# A two-helix minibinder on a helical face of KLLA0F16731p

The surface this binder covers on KLLA0F16731p, a Kluyveromyces protein, is mostly helical, with strands and a bit of loop along one edge. It mixes hydrophobic side chains with polar and charged ones, and the 65-residue minibinder lays two helices across it.

Target sequence: MTTSTADKMLKTLFVSLLDKNDRPLLVHAMDTESSQLEIKYNVLSNLALDYFGETTKGNMDAPPFYLFEMHEIVVYGEYLGQKGLKIVIGFNMREDDAIVPFFQKVKLYYLKSVINPFNDDWINQIRHKLDTLQLD

Starting binder: SDSSSEEAQEEEEEEIKRIAAETLEEVIENLRRQGGDSKERRELEARMRKRMRRFERRMLRELRQ

Predicted starting complex, target first:
């Protein structure tokens, strides 16, 4: 028997994909479809572009890394150099190691979707997969 | 009906400006609390403010069309 209000689970708040021209392909809110939260996540995704720095110049990949945080949102980013893709994920807490599997899943959803030449609606397919994205 | 549509658009534009400003300042406030090289931090803040002005102008332009 254990009661703890301090036991938090890592969870994703939003997932964003930005293309090589730094334009949002997708900004997806995980828990709520509030318009205020969607705007906030769009703002955070746009701000994240300034934090990628020199490691995202060229075609070199950059592993997931901490970008910044604000009240109750911790934002990480990953860069897929060959595609010029930036992945931005917001979490409810800072966990530099535990966030890696989330990035792996998002990266997999993206790569599987874009290599299918007959898939004209791949962004919506990624969006649907993201609705079920959870750690465990 | 046109008047109602214009009021809804104006409310959405104001909400976007408010949320963007609040979000930007919250990020900057947290960045300042973390410390670090003050020159590098100020340069980042300036870039973020410039990017947010461009983002806001773009979003508002798209809503008005």
């Amino acid at each position: 028997m254990t009661t703890s209000t301090a036991d938090k689970m890592l969870k994703t708040l939003f997932v964003s994909l930005l293309d090589k021209n730094d334009r949002p392909l997708l900004v997806h809110a995980m828990d709520t479809e509030s318009s205020q939260l969607e705007i906030k996540y769009n703002v955070l995704s746009n701000l994240a572009l300034d934090y990628f720095g020199e490691t995202t110049k060229g075609n070199m990949d950059a592993p997931p890394f901490y970008l910044f945080e604000m009240h109750e949102i911790v934002v990480y980013g990953e860069y897929l150099g060959q595609k010029g893709l930036k992945i931005v994920i917001g979490f409810n807490m800072r966990e530099d190691d535990a966030i890696v599997p989330f990035f792996q899943k998002v990266k997999l959803y993206y790569l599987k979707s874009v290599i299918n030449p007959f898939n004209d609606d791949w962004i919506n397919q990624i969006r649907h997969k993201l609705d079920t994205l959870q750690l465990d | 009906s046109d008047s109602s549509s214009e009021e809804a658009q104006e409310e959405e534009e104001e909400e976007i400006k408010r949320i963007a400003a609040e979000t930007l300042e919250e990020v900057i406030e947290n960045l300042r609390r973390q410390g670090g090289d003050s020159k590098e931090r100020r340069e980042l803040e300036a870039r973020m403010r410039k990017r947010m002005r461009r983002f806001e102008r773009r979003m508002l332009r798209e809503l008005r069309q």

None of these binders has been made or tested, so all structures and binding effects are predictions. Each variant is compared with the parent sequence, meaning the best design up to that point. Target residues are always labelled as such, and all others belong to the binder.

## The two helices and the strand edge

The first variant combines E15→P, L44→D and F55→R. E15, in helix 1, hydrogen-bonds to target Q36. In helix 2, L44 rests against target Y51, and F55 covers target N42, V43 and N46. The calculation strongly disfavors the combination and finds no reliable binding pose. Any of the mutations could be responsible, since proline disrupts helices and the other two put charges where hydrophobic side chains meet the target.

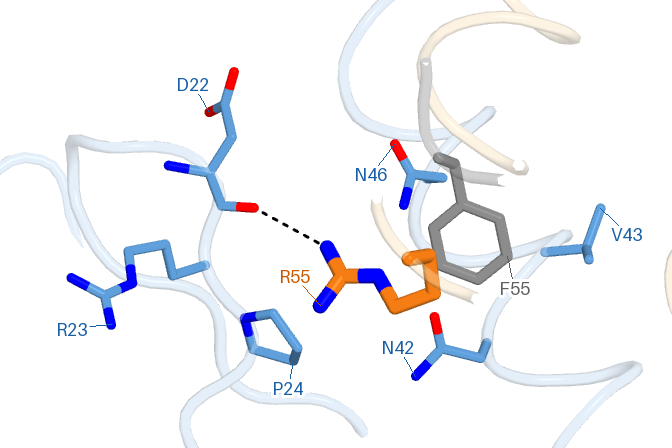
F55→R near target N42, V43 and N46, with the old side chain in gray, the new one in orange and target residues in blue. Throughout, dashed lines are the polar contacts of just the one model drawn; the text follows the consensus of the predictions, so the two can differ.

Next come L24→I and N30→D. L24 touches target L47, while N30 lies against target E69 and M70 and hydrogen-bonds to the backbone of that glutamate. The modelled interaction gets weaker, and the pose becomes uncertain. Aspartate lacks asparagine's side-chain hydrogen-bond donor and brings a negative charge close to target E69. That is a plausible cause, though the isoleucine may contribute.

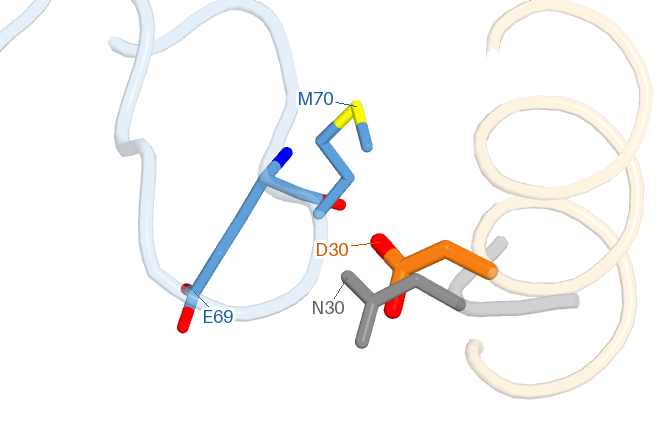
N30→D beside target E69 and M70.

Another variant pairs E26→R, at a position touching target M70 and H71, with N30→H, at the hydrogen bond to the backbone of target E69. This pair is disfavored by the calculation, which cannot place the binder with confidence. Histidine can donate a hydrogen bond, but its ring may not suit the geometry here. The charge reversal at 26 is an equally open suspect.

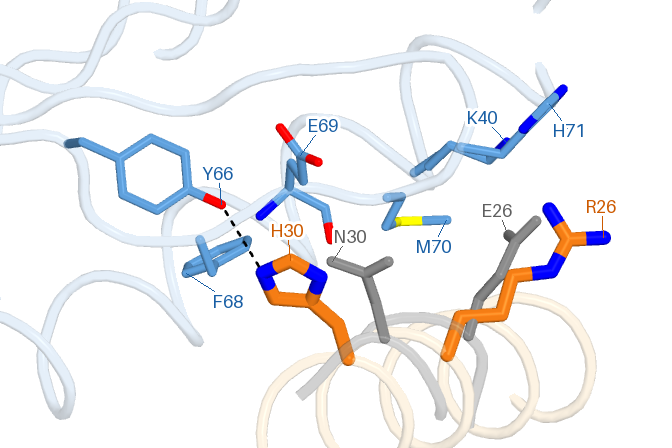
E26→R and N30→H among target K40, E69, M70 and H71.

## The rim and the patch around target L47

E12→R, E15→L and R47→K go in together. E12 has no lasting contact with the target, E15 hydrogen-bonds to target Q36, and R47 only grazes target D50. The modelled interaction gets stronger, and all three mutations enter the parent sequence. L15 now lies against target Q36 and I39, K47 forms a salt bridge with target E54, and R12 stays clear of the target. Extra hydrophobic cover and the new ion pair could both help, but their shares cannot be separated.

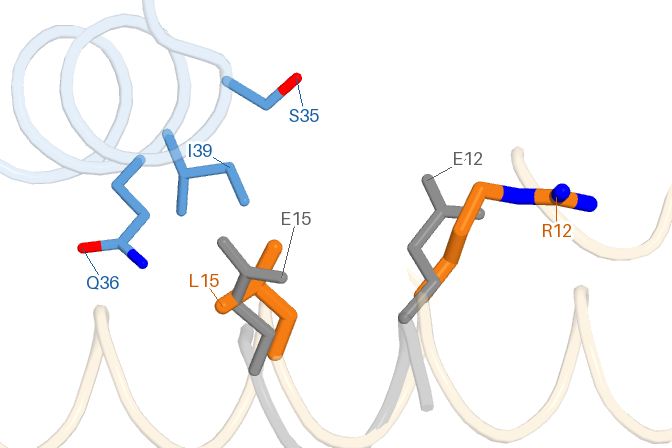
E15→L and E12→R, shown with target S35, Q36 and I39.

The next variant carries E26→Q and M48→L. In the current parent, E26 makes a salt bridge with target K40 and touches target M70, while M48 sits among target L47, D50 and Y51. The calculation favors the pair, so both are carried forward. Q26 gives up the salt bridge and contacts target M70 and H71, and L48 keeps methionine's neighbors. Leucine may fill that space with less flexibility to lose on binding, although the glutamine could also account for the gain.

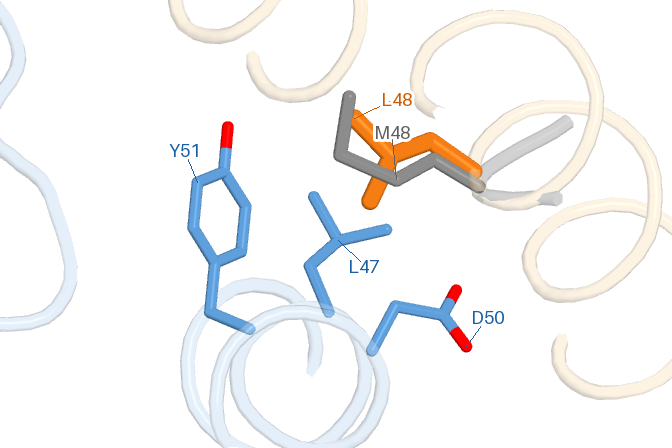
M48→L against target L47, D50 and Y51.

Helix 2 then receives L44→I and L48→M. The leucine at 44 touches target Y51 and E54, and the one at 48 touches target L47, D50 and Y51. The result is a weaker modelled interaction. I44 no longer reaches target E54, and M48 loses target D50. Both replacements are hydrophobic, so shape probably matters here. The result fits a preference for leucine at 48 without proving it.

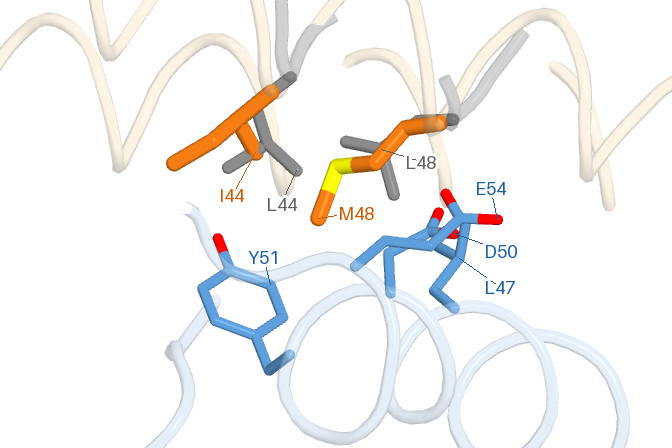
L44→I and L48→M with target L47, D50, Y51 and E54.

L15→H, L24→M and R58→F are spread over both helices. L15 covers target Q36 and I39, L24 meets target L47, and R58 brushes target D22 and P24. The modelled interaction becomes much weaker. H15 only skims target S35, Q36 and I39, M24 hardly reaches target L47, and F58 finds no stable partner. The likely cost is looser hydrophobic packing along helix 1, with nothing gained at 58.

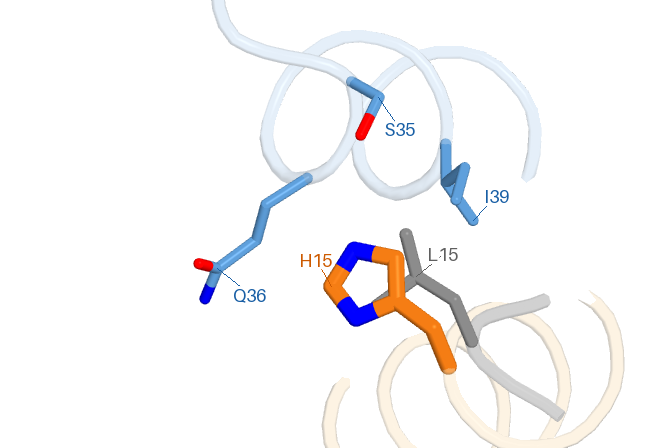
L15→H beside target S35, Q36 and I39.

I16→M changes a residue that leans on target I39, and its companion L44→N changes the contact with target Y51 and E54. The calculation disfavors this variant by a wide margin. M16 still touches target I39, but N44 loses steady contact with the target, and a new hydrogen bond from R58 to target N46 does not compensate. This points toward position 44, where a short polar side chain is probably a poor cover for the tyrosine ring.

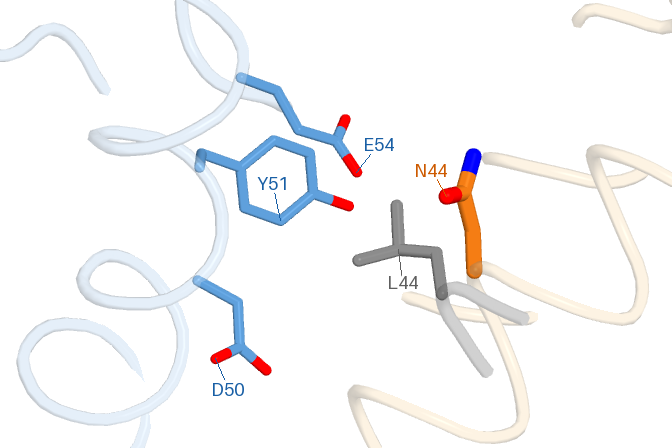
L44→N near target D50, Y51 and E54.

## Around target N46 and D50

L31→F is combined with R51→P. L31 is only in marginal contact with target Y51, whereas R51 runs along target N46, L49 and D50 and forms a salt bridge with the aspartate. This variant is heavily disfavored by the calculation, and no dependable pose emerges. Proline removes the charge and probably distorts helix 2, making it the likelier culprit.

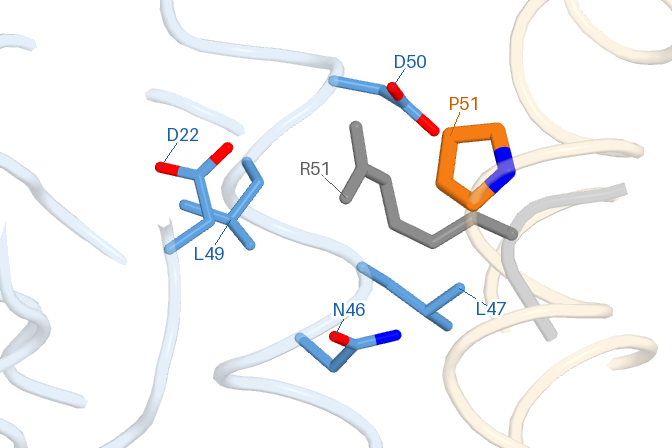
R51→P, laid onto the parent's pose, with target N46, L49 and D50.

Now consider L44→Q, R51→K and F55→Y. These alter, in order, the contact with target Y51 and E54, the salt bridge to target D50, and the cover over target N42, V43 and N46. The modelled interaction weakens sharply, leaving the binder's placement unresolved. Lysine keeps the charge but lacks arginine's flat guanidinium group, tyrosine adds a hydroxyl that needs a partner, and glutamine makes position 44 polar. Even conservative-looking mutations may add up to a poor fit.

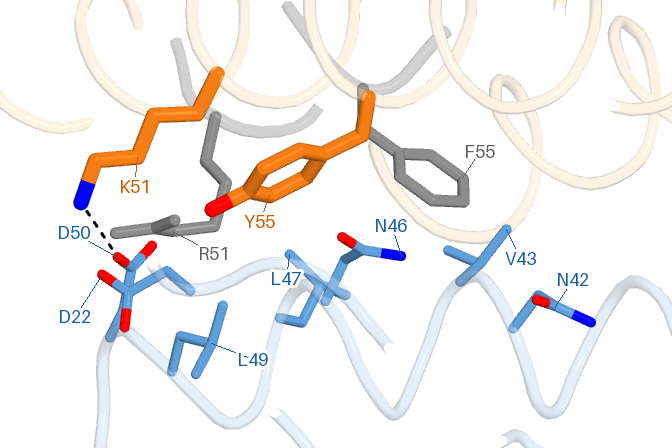
R51→K and F55→Y near target N42, V43, N46 and D50.

## Helix 1 and its neighbors

R18→K and A20→E involve two light contacts, R18 with target Q36 and A20 with target V43. The calculation strongly disfavors the pair and yields no trustworthy pose. Lysine for arginine is a mild exchange, so suspicion falls on the glutamate, which would point a charge toward a hydrophobic valine.

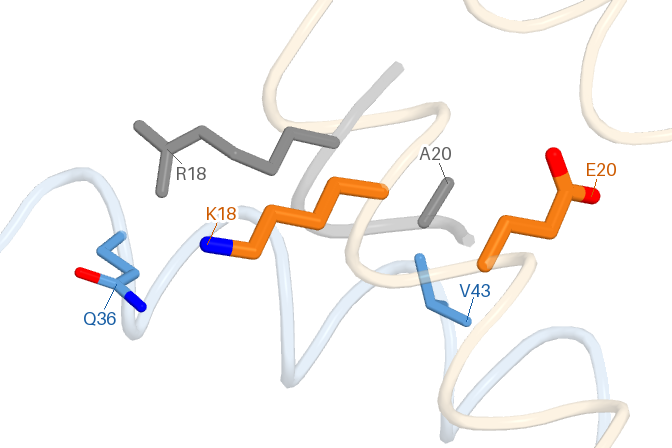
R18→K and A20→E with target Q36 and V43.

Farther along the helix are Q26→M, N30→S and L31→Y. Q26 touches target M70 and H71, N30 bonds to the backbone of target E69 and touches target M70, and L31 grazes target Y51. A much weaker modelled interaction follows, without a settled pose. Serine may be too short to preserve the hydrogen bond, but there are no reliable contacts to check that against.

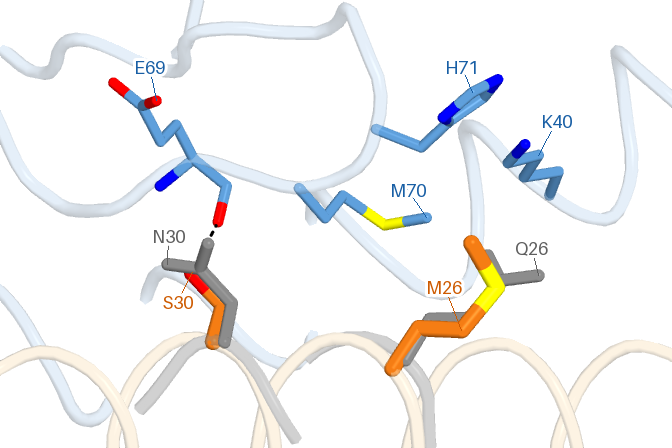
Q26→M and N30→S beside target E69, M70 and H71.

The following variant has I16→E, R18→Q and R51→H. I16 rests on target I39, R18 brushes target Q36, and R51 pairs with target D50 while lying along target N46 and L49. The set is strongly disfavored by the calculation, with no convincing complex. Glutamate puts a charge against an isoleucine, and histidine is shorter than arginine and mostly neutral, so both helices may lose their hold.

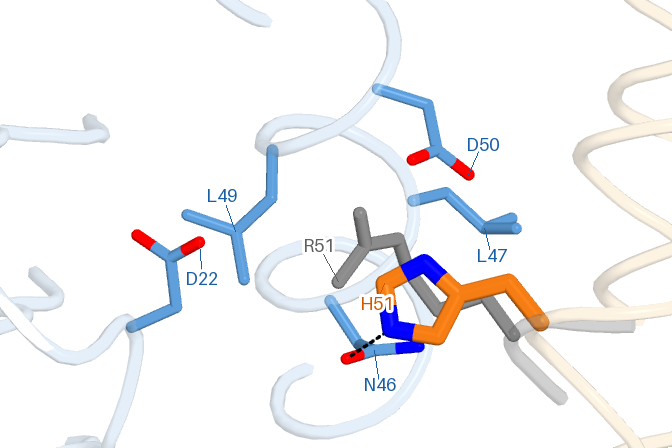
R51→H near target N46, L49 and D50.

I19→Q and L48→I each replace a well-surrounded residue. I19 nestles among target Q36, I39 and K40, and L48 among target L47, D50 and Y51. The modelled interaction gets far weaker, and the pose is no longer well defined. Glutamine makes a hydrophobic contact polar, while isoleucine branches closer to the backbone than leucine and may fit position 48 badly.

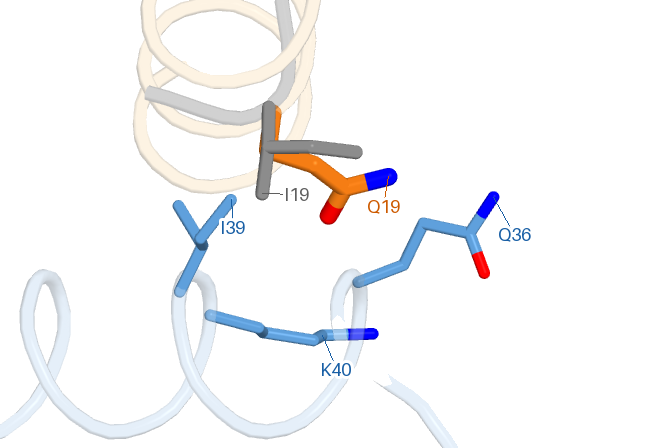
I19→Q among target Q36, I39 and K40.

## The stretch from target V43 to the flanking contacts

On helix 2, K47→Y replaces the salt-bridge partner of target E54, and M52→K replaces a residue lying over target V43 and L47. The calculation disfavors this by a large margin. Y47 touches target D50 instead, and K52 has no steady contact. Other contacts rearrange too: F55 picks up target L47 and M59 reaches target V43 and N46, while L48 loses target L47 and R51 loses target N46 and L49. The helix seems to shift, perhaps to keep the lysine's charge off the hydrophobic patch, and the lost salt bridge may add to the cost.

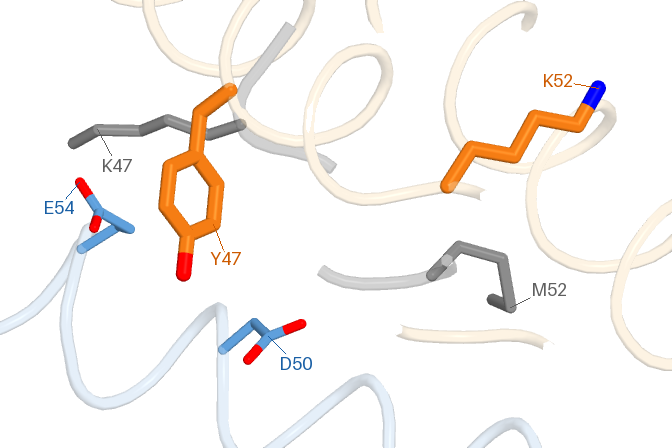
K47→Y and M52→K with target D50 and E54, the parent binder laid onto the variant's pose.

Back on helix 1, a variant brings together I16→Y, Q26→V and N30→H. The old residues contact target I39, target M70 and H71, and the backbone of target E69, respectively. The modelled interaction is far weaker, and the binder has no clear placement. Tyrosine may be too bulky, and valine may be too short to reach its neighbors. Histidine at 30 again appears in a disfavored variant, though again in company.

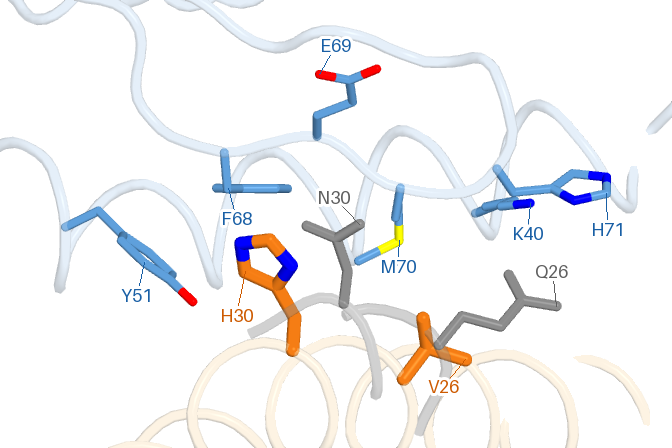
Q26→V and N30→H near target F68, E69, M70 and H71.

I19→V and A20→V change adjacent positions. I19 sits among target Q36, I39 and K40, while A20 hardly reaches target V43. This pair is favored by the calculation and joins the parent sequence. V19 keeps isoleucine's partners, and V20 now fits against target V43. Elsewhere, M52 gains contact with target N46 and L24 loses target L47. Trimming one side chain while enlarging the next probably seats the helix better, although neither mutation is tried alone.

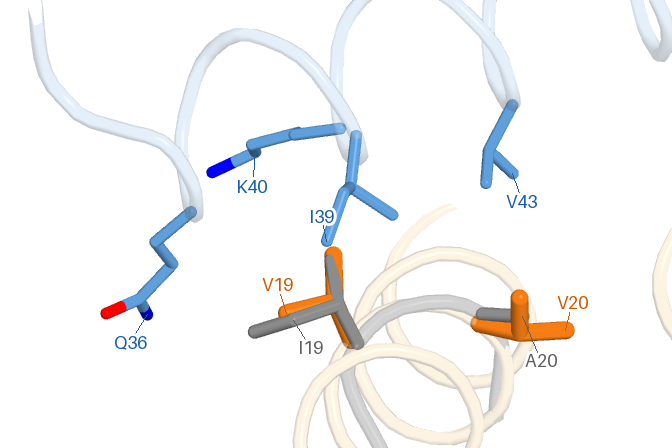
I19→V and A20→V against target Q36, I39, K40 and V43.

## What this surface asks of a binder

The best design overall carries E12→R, E15→L, I19→V, A20→V, E26→Q, R47→K and M48→L. Its modelled interaction is much stronger than that of the starting binder, and its interface is predicted with confidence.

Final binder: SDSSSEEAQEEREELIKRVVAETLEQVIENLRRQGGDSKERRELEAKLRKRMRRFERRMLRELRQ

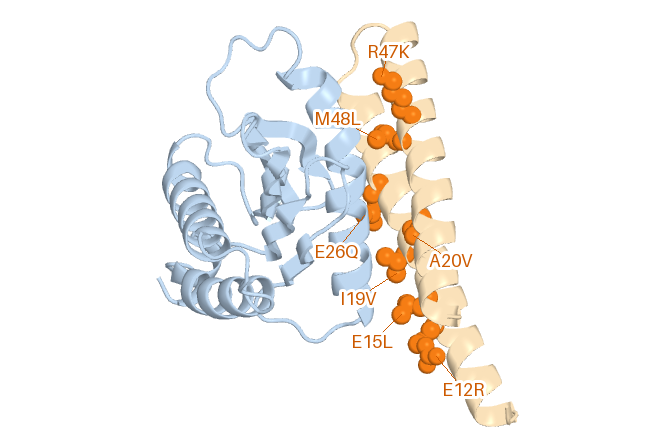
The final complex, with the target in pale blue, the binder in pale orange and side chains that differ from the start as orange spheres.

The predictions favor well-fitted hydrophobic side chains over target I39, V43, L47 and Y51. On helix 1, L15, I16 and V19 gather around target I39, and V20 meets target V43. On helix 2, leucines at 44 and 48 cover target Y51, M52 spans target V43 and L47, and F55 lies over target N42, V43 and N46. T23 and V27 also carry the interface, over target V43 and L44 and over target L47, F68 and M70, respectively, but they are never varied.

Around that core, the favored design has polar partners: R51 for target D50, N30 for the backbone of target E69, Q26 beside target M70, and the unvaried Q34 for target Y66. K47 belongs to a favored set, although its salt bridge is not among the final contacts.

Since every variant changes several residues, these preferences are inferences. The predictions argue against proline within the helices, charges at 16, 20, 52 or 55, polar side chains at 19 or 44, and replacing N30 or R51.